Shaping an antibody against a Bacteroidota transcriptional regulator

Our starting design is an antibody Fv that sits against the helices and a neighbouring loop of a Bacteroidota transcriptional regulator, with both chains making contact.

The target sequence: MGGESISQENLTGNTGIEKGYHCPGHDTLKLLAAKWNPLIFRMVYERPVRFSEMLRKLPGSNRQSLAVALKELEHAGMLHRVTVKLKPLHVEYTLTEKGSAMIEVYRQVYKADKLDKNAS

The starting design: VH: EVQLVESGGGLVQPGRSLRLSCTTSGFTFSRFDMSWFRQAPGKGLEWVGFIRGRSKGSTAEYAAFVKGRFTISRDDSRSIAYLQMTSLKPEDTAVYYCSRYSVFEGSWAYWGQGTLVTVSS VL: DILMTQTPLSLSVTPGQPASISCKSSQSLVKSNGDTSLYWYLQKPGQSPQLLIYEAKYRASGVPERFSGSGSGTDFTLKIRRVEAEDVGVYYCMQKFQTPLTFGQGTKVEIK

A model of the two together, with the target as the first chain:
Amino acid sequence: MGGESISQENLTGNTGIEKGYHCPGHDTLKLLAAKWNPLIFRMVYERPVRFSEMLRKLPGSNRQSLAVALKELEHAGMLHRVTVKLKPLHVEYTLTEKGSAMIEVYRQVYKADKLDKNAS
Amino acid sequence: EVQLVESGGGLVQPGRSLRLSCTTSGFTFSRFDMSWFRQAPGKGLEWVGFIRGRSKGSTAEYAAFVKGRFTISRDDSRSIAYLQMTSLKPEDTAVYYCSRYSVFEGSWAYWGQGTLVTVSS
Amino acid sequence: DILMTQTPLSLSVTPGQPASISCKSSQSLVKSNGDTSLYWYLQKPGQSPQLLIYEAKYRASGVPERFSGSGSGTDFTLKIRRVEAEDVGVYYCMQKFQTPLTFGQGTKVEIK
């Protein structure tokens, strides 16, 4: 329950941005924003989810694009891929500790987005 | 689909014990904090206590009125939360609800249908 | 313990008219991260409680837009813009700022 919030306004106080500037967390934010990833995290957070279930529940997805997304999440350490059985092939995905930590990032984004809907 | 079903309620004499079960499905039980609430007939909602998920050590906290008499536990392998009640009093008469935490809402968003406990001579 | 006081305790509303319920806490519910740990629940007749509003102002999943929450600190309000027959039941505010978790006394809303 209780986390602490630390706000430091050091991100843009200096105009001396050098070539090759890199924002900490940039690659993680980019990954979290990928087309299917918010929905993948929401599904897998609740319970282990099969590839076929994700394919069915993500309208507009296809086998190849979903496989690429899941491999990227696994490579980034966000998901565990578990082979449950081989015949027929049954693979499930679960959140790692790192992946579970990303849920709070999505939660804050969704809260902020709801403020806009109330403004009409 | 998240499901929670309380069971184990019934009529019991003062001073006796009763164990309530919250049987769950549709989610990875060990990940989630579980809470018990109660509601005496015609009265408002009251928090009984909660038990944290496995990653937080499965520790429990209780309202002052139940400390020493009630114990909350969990069986992660069976996806069941328990409320063990001892030394029951007539004022413990209530419908008891279990509830699962929702991180997206930051509160208890999933509730069972409740089970009635009546403590009477 | 944080005392939660609701007013009114009972409210009769003509369908289509607005309703407003007040909840006051005995201390601030604003956490160090700025979130307000105040929640609204509805218990319809014969049903389990359901979460309506979280963190004072955000509608829970599936809650109609006619419901809105406001307030901060110690004073909070739930509004129903146009009451419908399905909105009858008992409304509770609850704080999750600290244990023990505590509820207001409840506000019974009925159609007249």

All structures here are generated by a model, and the binding effects are predicted by scoring those interfaces; nothing is measured. H: and L: mark the antibody's heavy and light chains, each numbered sequentially, and residues without a prefix belong to the target.

The heavy chain gathers around Y45 and E46, where H:R100 forms a salt bridge, while H:F104 lies against R42, I103, R107 and Y110. On the light chain, L:D35 and L:E55 pair with R107 and K111.

We begin with H:G26I/H:F104Q/L:D35H. The CDR-H1 glycine grazes R47, and the other two positions supply the aromatic packing and salt bridges we just met. The modelled interaction gets much weaker. No reliable pose emerges; giving up a buried ring and an acid together could explain that, though we cannot apportion the blame.

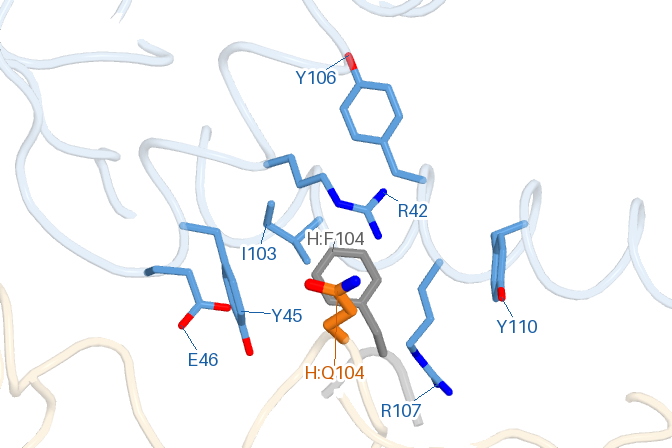
H:F104Q near R42, I103, R107 and Y110, with the old side chain gray, the new one orange and target residues blue. Dashes in these pictures mark polar contacts in a single prediction; the text counts only contacts that most of the models share.

Back on the starting design, H:R100Y/H:V103F/L:S32T replaces the arginine paired with E46, a CDR-H3 valine resting on Y45, and a CDR-L1 serine with no lasting contact. This is predicted to be very harmful. The model cannot place the antibody with confidence, and the missing positive charge is one suspect.

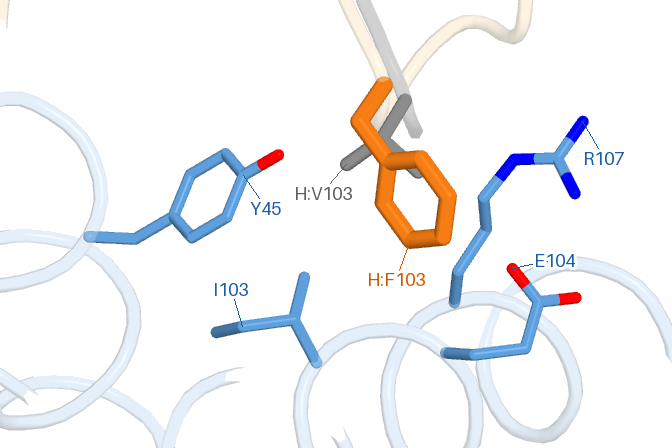
H:V103F with Y45, I103, E104 and R107.

H:F104W/H:G106L enlarges the CDR-H3 ring and adds a side chain at a glycine that makes no steady contact. The pair is predicted to be harmless, with no real gain. The pose shifts: tryptophan trades Y110 for Y106 and leucine reaches R107, but the light chain loses contacts, including the bridge from L:E55 to R107. Gains and losses may cancel.

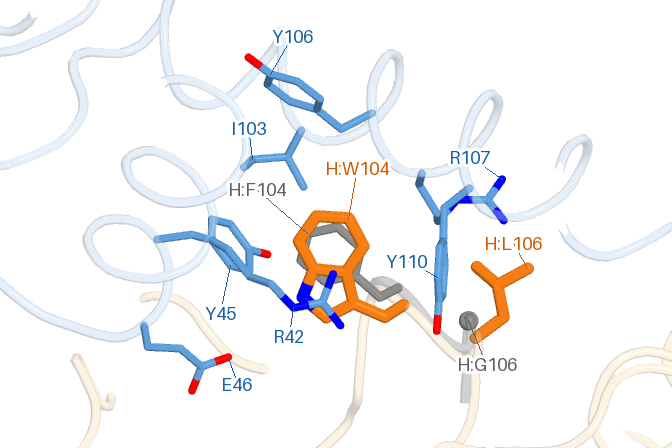
H:F104W/H:G106L with R42, I103, Y106, R107 and Y110.

Next comes H:R31F/H:F104Y/L:Y58R. The CDR-H1 arginine packs against Y45 and hydrogen-bonds to its backbone, H:F104 occupies its patch, and the CDR-L2 tyrosine covers K111 and L115. The modelled interaction weakens sharply. There is no trustworthy pose to inspect, although an arginine beside K111 could bring repulsion.

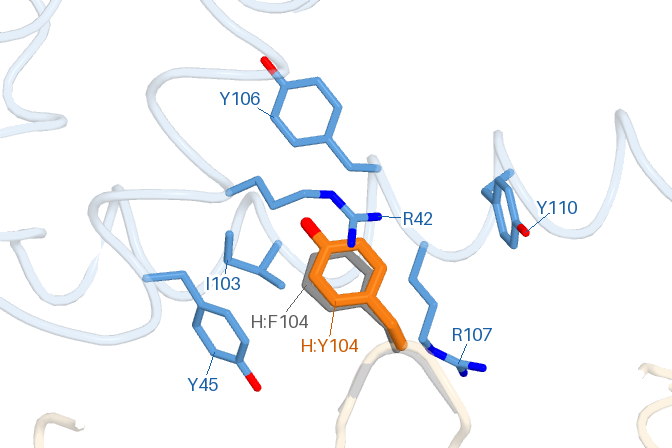
H:F104Y with R42, I103, R107 and Y110.

In H:F27L/H:G106D, we change a CDR-H1 ring that brushes E46 and R47, along with that same CDR-H3 glycine. The prediction is that this is very harmful. Again the pose is uncertain. Neither old residue contributes much contact, so perhaps they support the shapes of their loops.

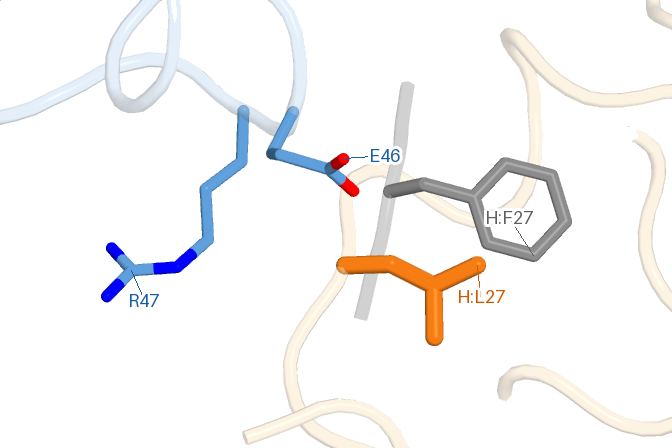
H:F27L with E46 and R47.

Still working from the start, we try H:V103R/L:Y54W/L:Y58F. The valine rests on Y45, the framework residue L:Y54 hydrogen-bonds to K114, and L:Y58 covers K111 and L115. The modelled interaction gets stronger, making this the best design so far. Arginine hydrogen-bonds to S100 and the Y45 backbone, packs against I103, and bonds to E46 through its own backbone. Both new rings lie against Y110 and K111, with L:F58 also reaching K114. Lysine's long hydrocarbon stem suits aromatic packing, which may outweigh the light chain's lost hydrogen bonds to K114.

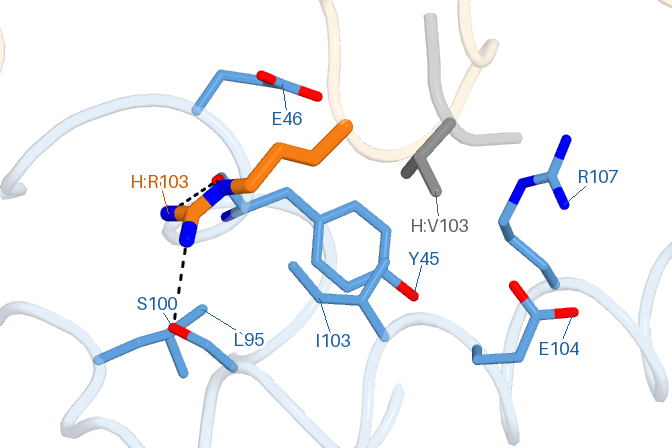
H:V103R with Y45, E46, S100 and I103.

On that design we make H:Y110F/L:D35E. The CDR-H3 tyrosine leans on E46, and the CDR-L1 aspartate now bridges only to K111, with the like-charged E104 nearby. The pair is predicted to be helpful, and we carry it forward. Phenylalanine keeps the E46 packing, while glutamate bridges to both R107 and K111 and hydrogen-bonds to Q108. Its extra reach plausibly helps, although E104 remains close and neither edit is tested alone.

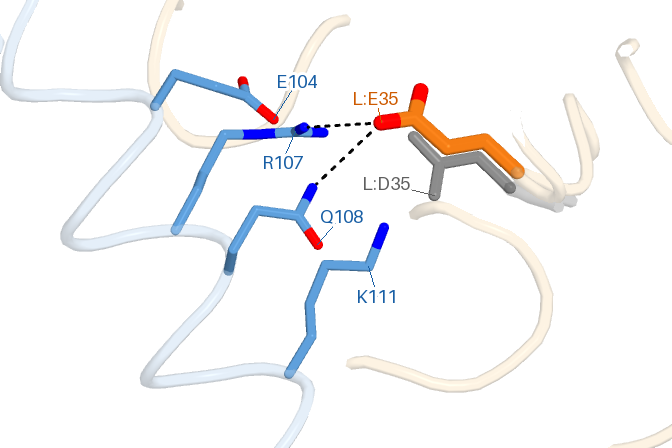
L:D35E with E104, R107, Q108 and K111.

H:Y101K changes a CDR-H3 residue that only skims E46. The modelled interaction strengthens, and this becomes the best design so far. Lysine also hardly meets E46, so its direct contacts do not explain the gain. Elsewhere H:F104 picks up Y106 and the acidic H:E105 comes close to E46, suggesting a small loop adjustment.

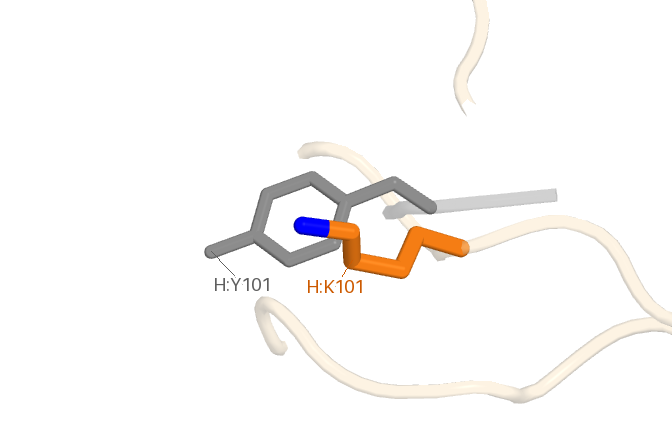
H:Y101K, with no target residue close enough to draw.

With the lysine in place, H:G26W puts a large ring where glycine grazes R47 and P48. The edit is predicted to be harmless but no help. Tryptophan makes the same glancing contact, and we keep glycine.

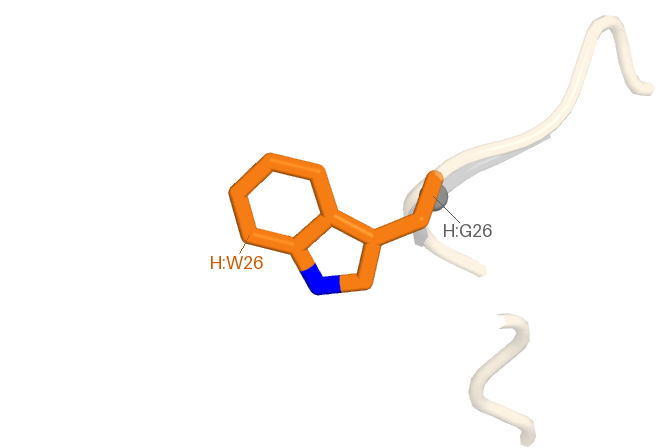
H:G26W, with no target residue within drawing range.

Now consider H:F104Y/L:W54Y/L:F58A. H:F104 currently packs against Y45, Y106, R107 and Y110, and the two light-chain rings cover Y110 and K111. The modelled interaction becomes far weaker. The heavy-chain tyrosine keeps its backbone hydrogen bonds but loses Y106 and Y110, and both light-chain replacements make only faint contact. The likely cost is that all three let go of Y110.

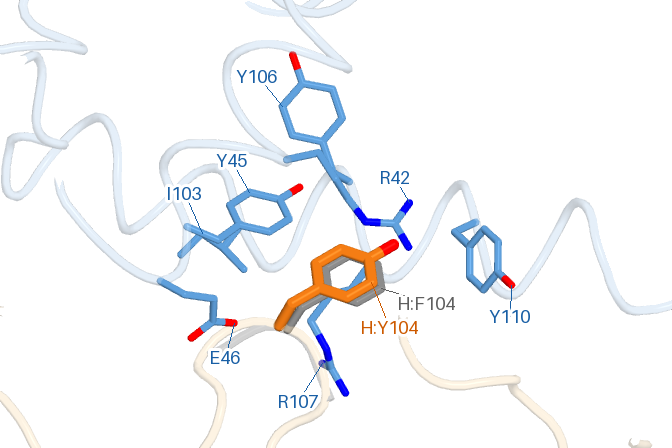
H:F104Y with Y45, Y106, R107 and Y110.

What about L:W54Y alone, at the ring covering Y110 and K111? It is predicted to be harmful. Tyrosine scarcely reaches Y110 and leaves K111, so the broader tryptophan surface appears to matter in its own right.

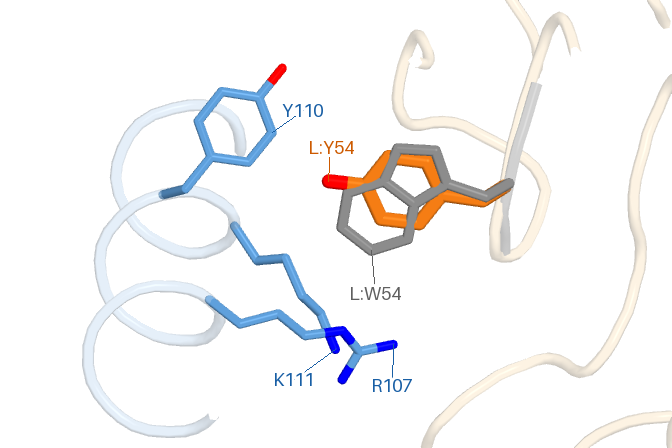
L:W54Y with R107, Y110 and K111.

H:G26L offers a branched side chain at the glycine beside R47 and P48. The modelled interaction stays about the same. Like tryptophan, leucine only brushes them, probably because this position lies at the rim.

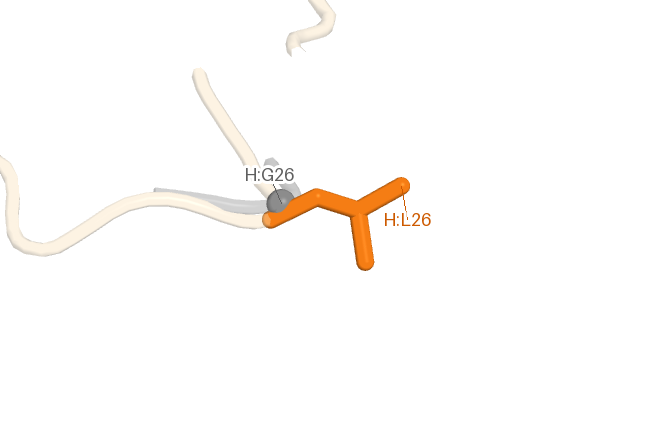
H:G26L, with no target residue near enough to show.

H:R100F/L:S61A replaces the arginine that holds E46 by a salt bridge and a backbone hydrogen bond, plus a CDR-L2 serine without steady contact. The modelled interaction gets weaker. Phenylalanine hardly meets E46, and alanine just grazes R42. New contacts from H:F32 and H:R103 apparently cannot make up for the lost charge pair.

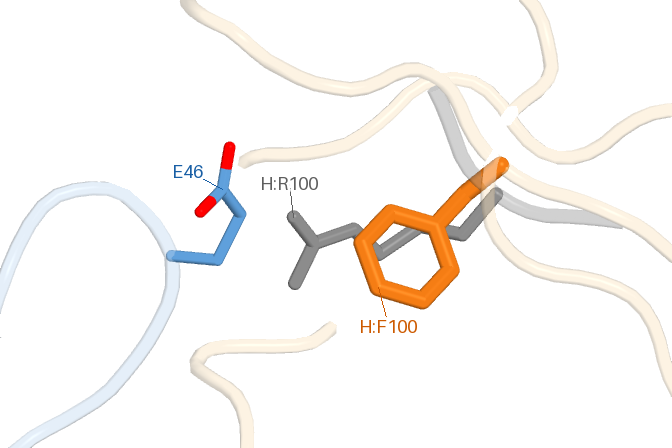
H:R100F with E46.

H:R103V/H:F110Y restores two starting residues, where arginine engages E46, S100 and I103 and phenylalanine leans on E46. This is predicted to be harmful. Valine packs against Y45, E46 and I103 but cannot hydrogen-bond to S100, and H:R31 and H:F104 lose L95 and Y106, respectively. Tyrosine actually gains a hydrogen bond to E46, so the arginine seems the likelier loss, though the edits are not separated.

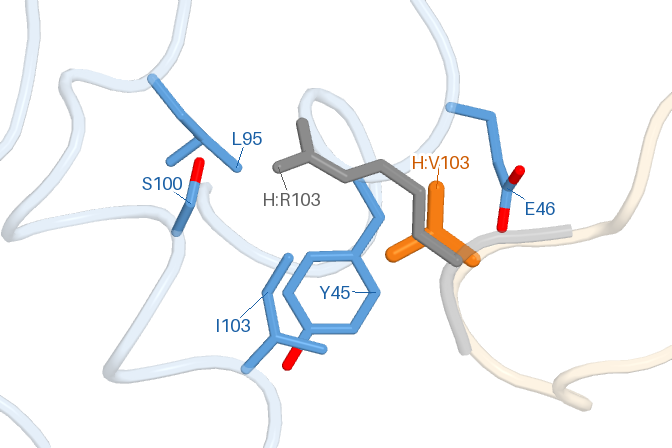
H:R103V with Y45, E46, S100 and I103.

In H:S102D/L:W54Y, we alter a CDR-H3 serine hydrogen-bonded to E46, together with the tryptophan over Y110 and K111. The modelled interaction gets much weaker. Aspartate sets a negative charge beside E46, tyrosine loses its packing, and the pose shifts, breaking the bond from H:R100 to the E46 backbone. The drop exceeds that from L:W54Y alone, which points to repulsion as an added cost.

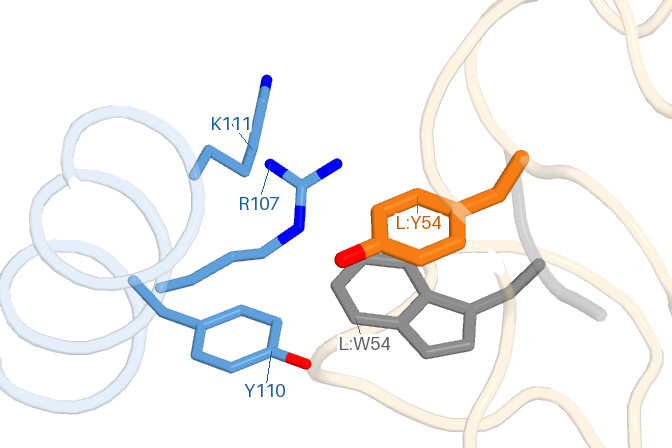
L:W54Y with R107, Y110 and K111.

H:R100N/H:F104W/H:F110W changes the arginine paired with E46, the ring amid Y45, Y106, R107 and Y110, and the ring against E46. Together they are predicted to be very harmful. Both tryptophans preserve the old contacts, whereas asparagine has no steady partner. The lost salt bridge is again the leading suspect, though the added bulk may contribute.

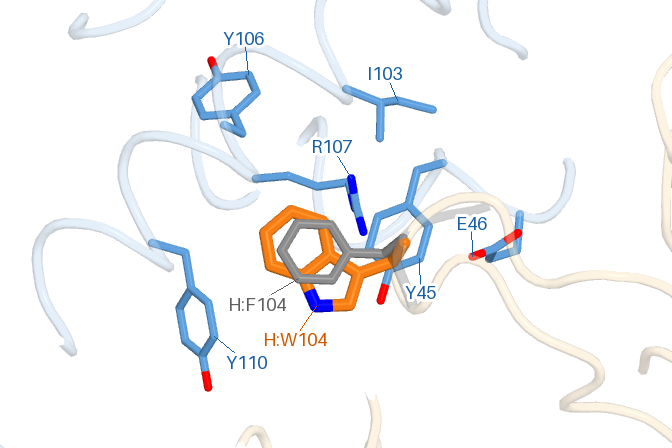
H:F104W with Y45, Y106, R107 and Y110.

The best design overall therefore carries H:Y101K/H:V103R/H:Y110F/L:D35E/L:Y54W/L:Y58F. Its interface is modelled with confidence, and its predicted binding is far stronger than that of the start.

The final design: VH: EVQLVESGGGLVQPGRSLRLSCTTSGFTFSRFDMSWFRQAPGKGLEWVGFIRGRSKGSTAEYAAFVKGRFTISRDDSRSIAYLQMTSLKPEDTAVYYCSRKSRFEGSWAFWGQGTLVTVSS VL: DILMTQTPLSLSVTPGQPASISCKSSQSLVKSNGETSLYWYLQKPGQSPQLLIWEAKFRASGVPERFSGSGSGTDFTLKIRRVEAEDVGVYYCMQKFQTPLTFGQGTKVEIK

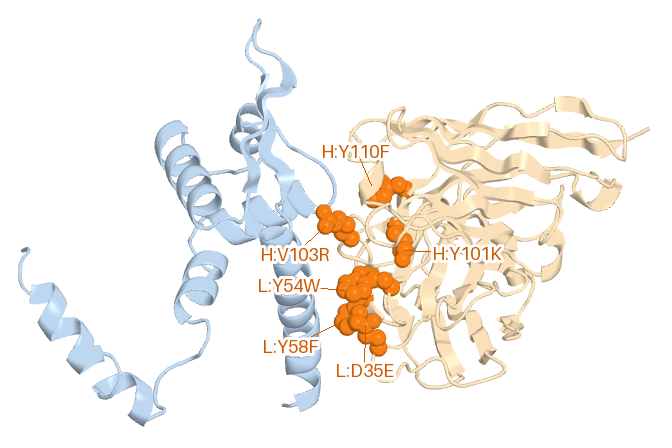
The whole final complex, with the target pale blue, the antibody pale orange and side chains that differ from the start as orange spheres.

So what does this target want? Around E46, the predictions favor a positive charge at H:100 and a small hydrogen-bonding residue at H:102, with lysine preferred to tyrosine at H:101. They favor a long hydrogen-bond donor at H:103 to reach S100, and phenylalanine at H:104 against Y45, Y106, R107 and Y110, where tryptophan can be tolerated. From the light chain, they favor acids at L:35 and L:55 facing R107 and K111, and aromatic cover for Y110 and K111 from tryptophan at L:54 and phenylalanine at L:58.

They argue against removing the H:100 arginine, putting an acid at H:102, or shrinking the light-chain rings. Polar replacements at H:104 appear only in combinations predicted to be harmful, and extra bulk at H:26 brings no predicted gain.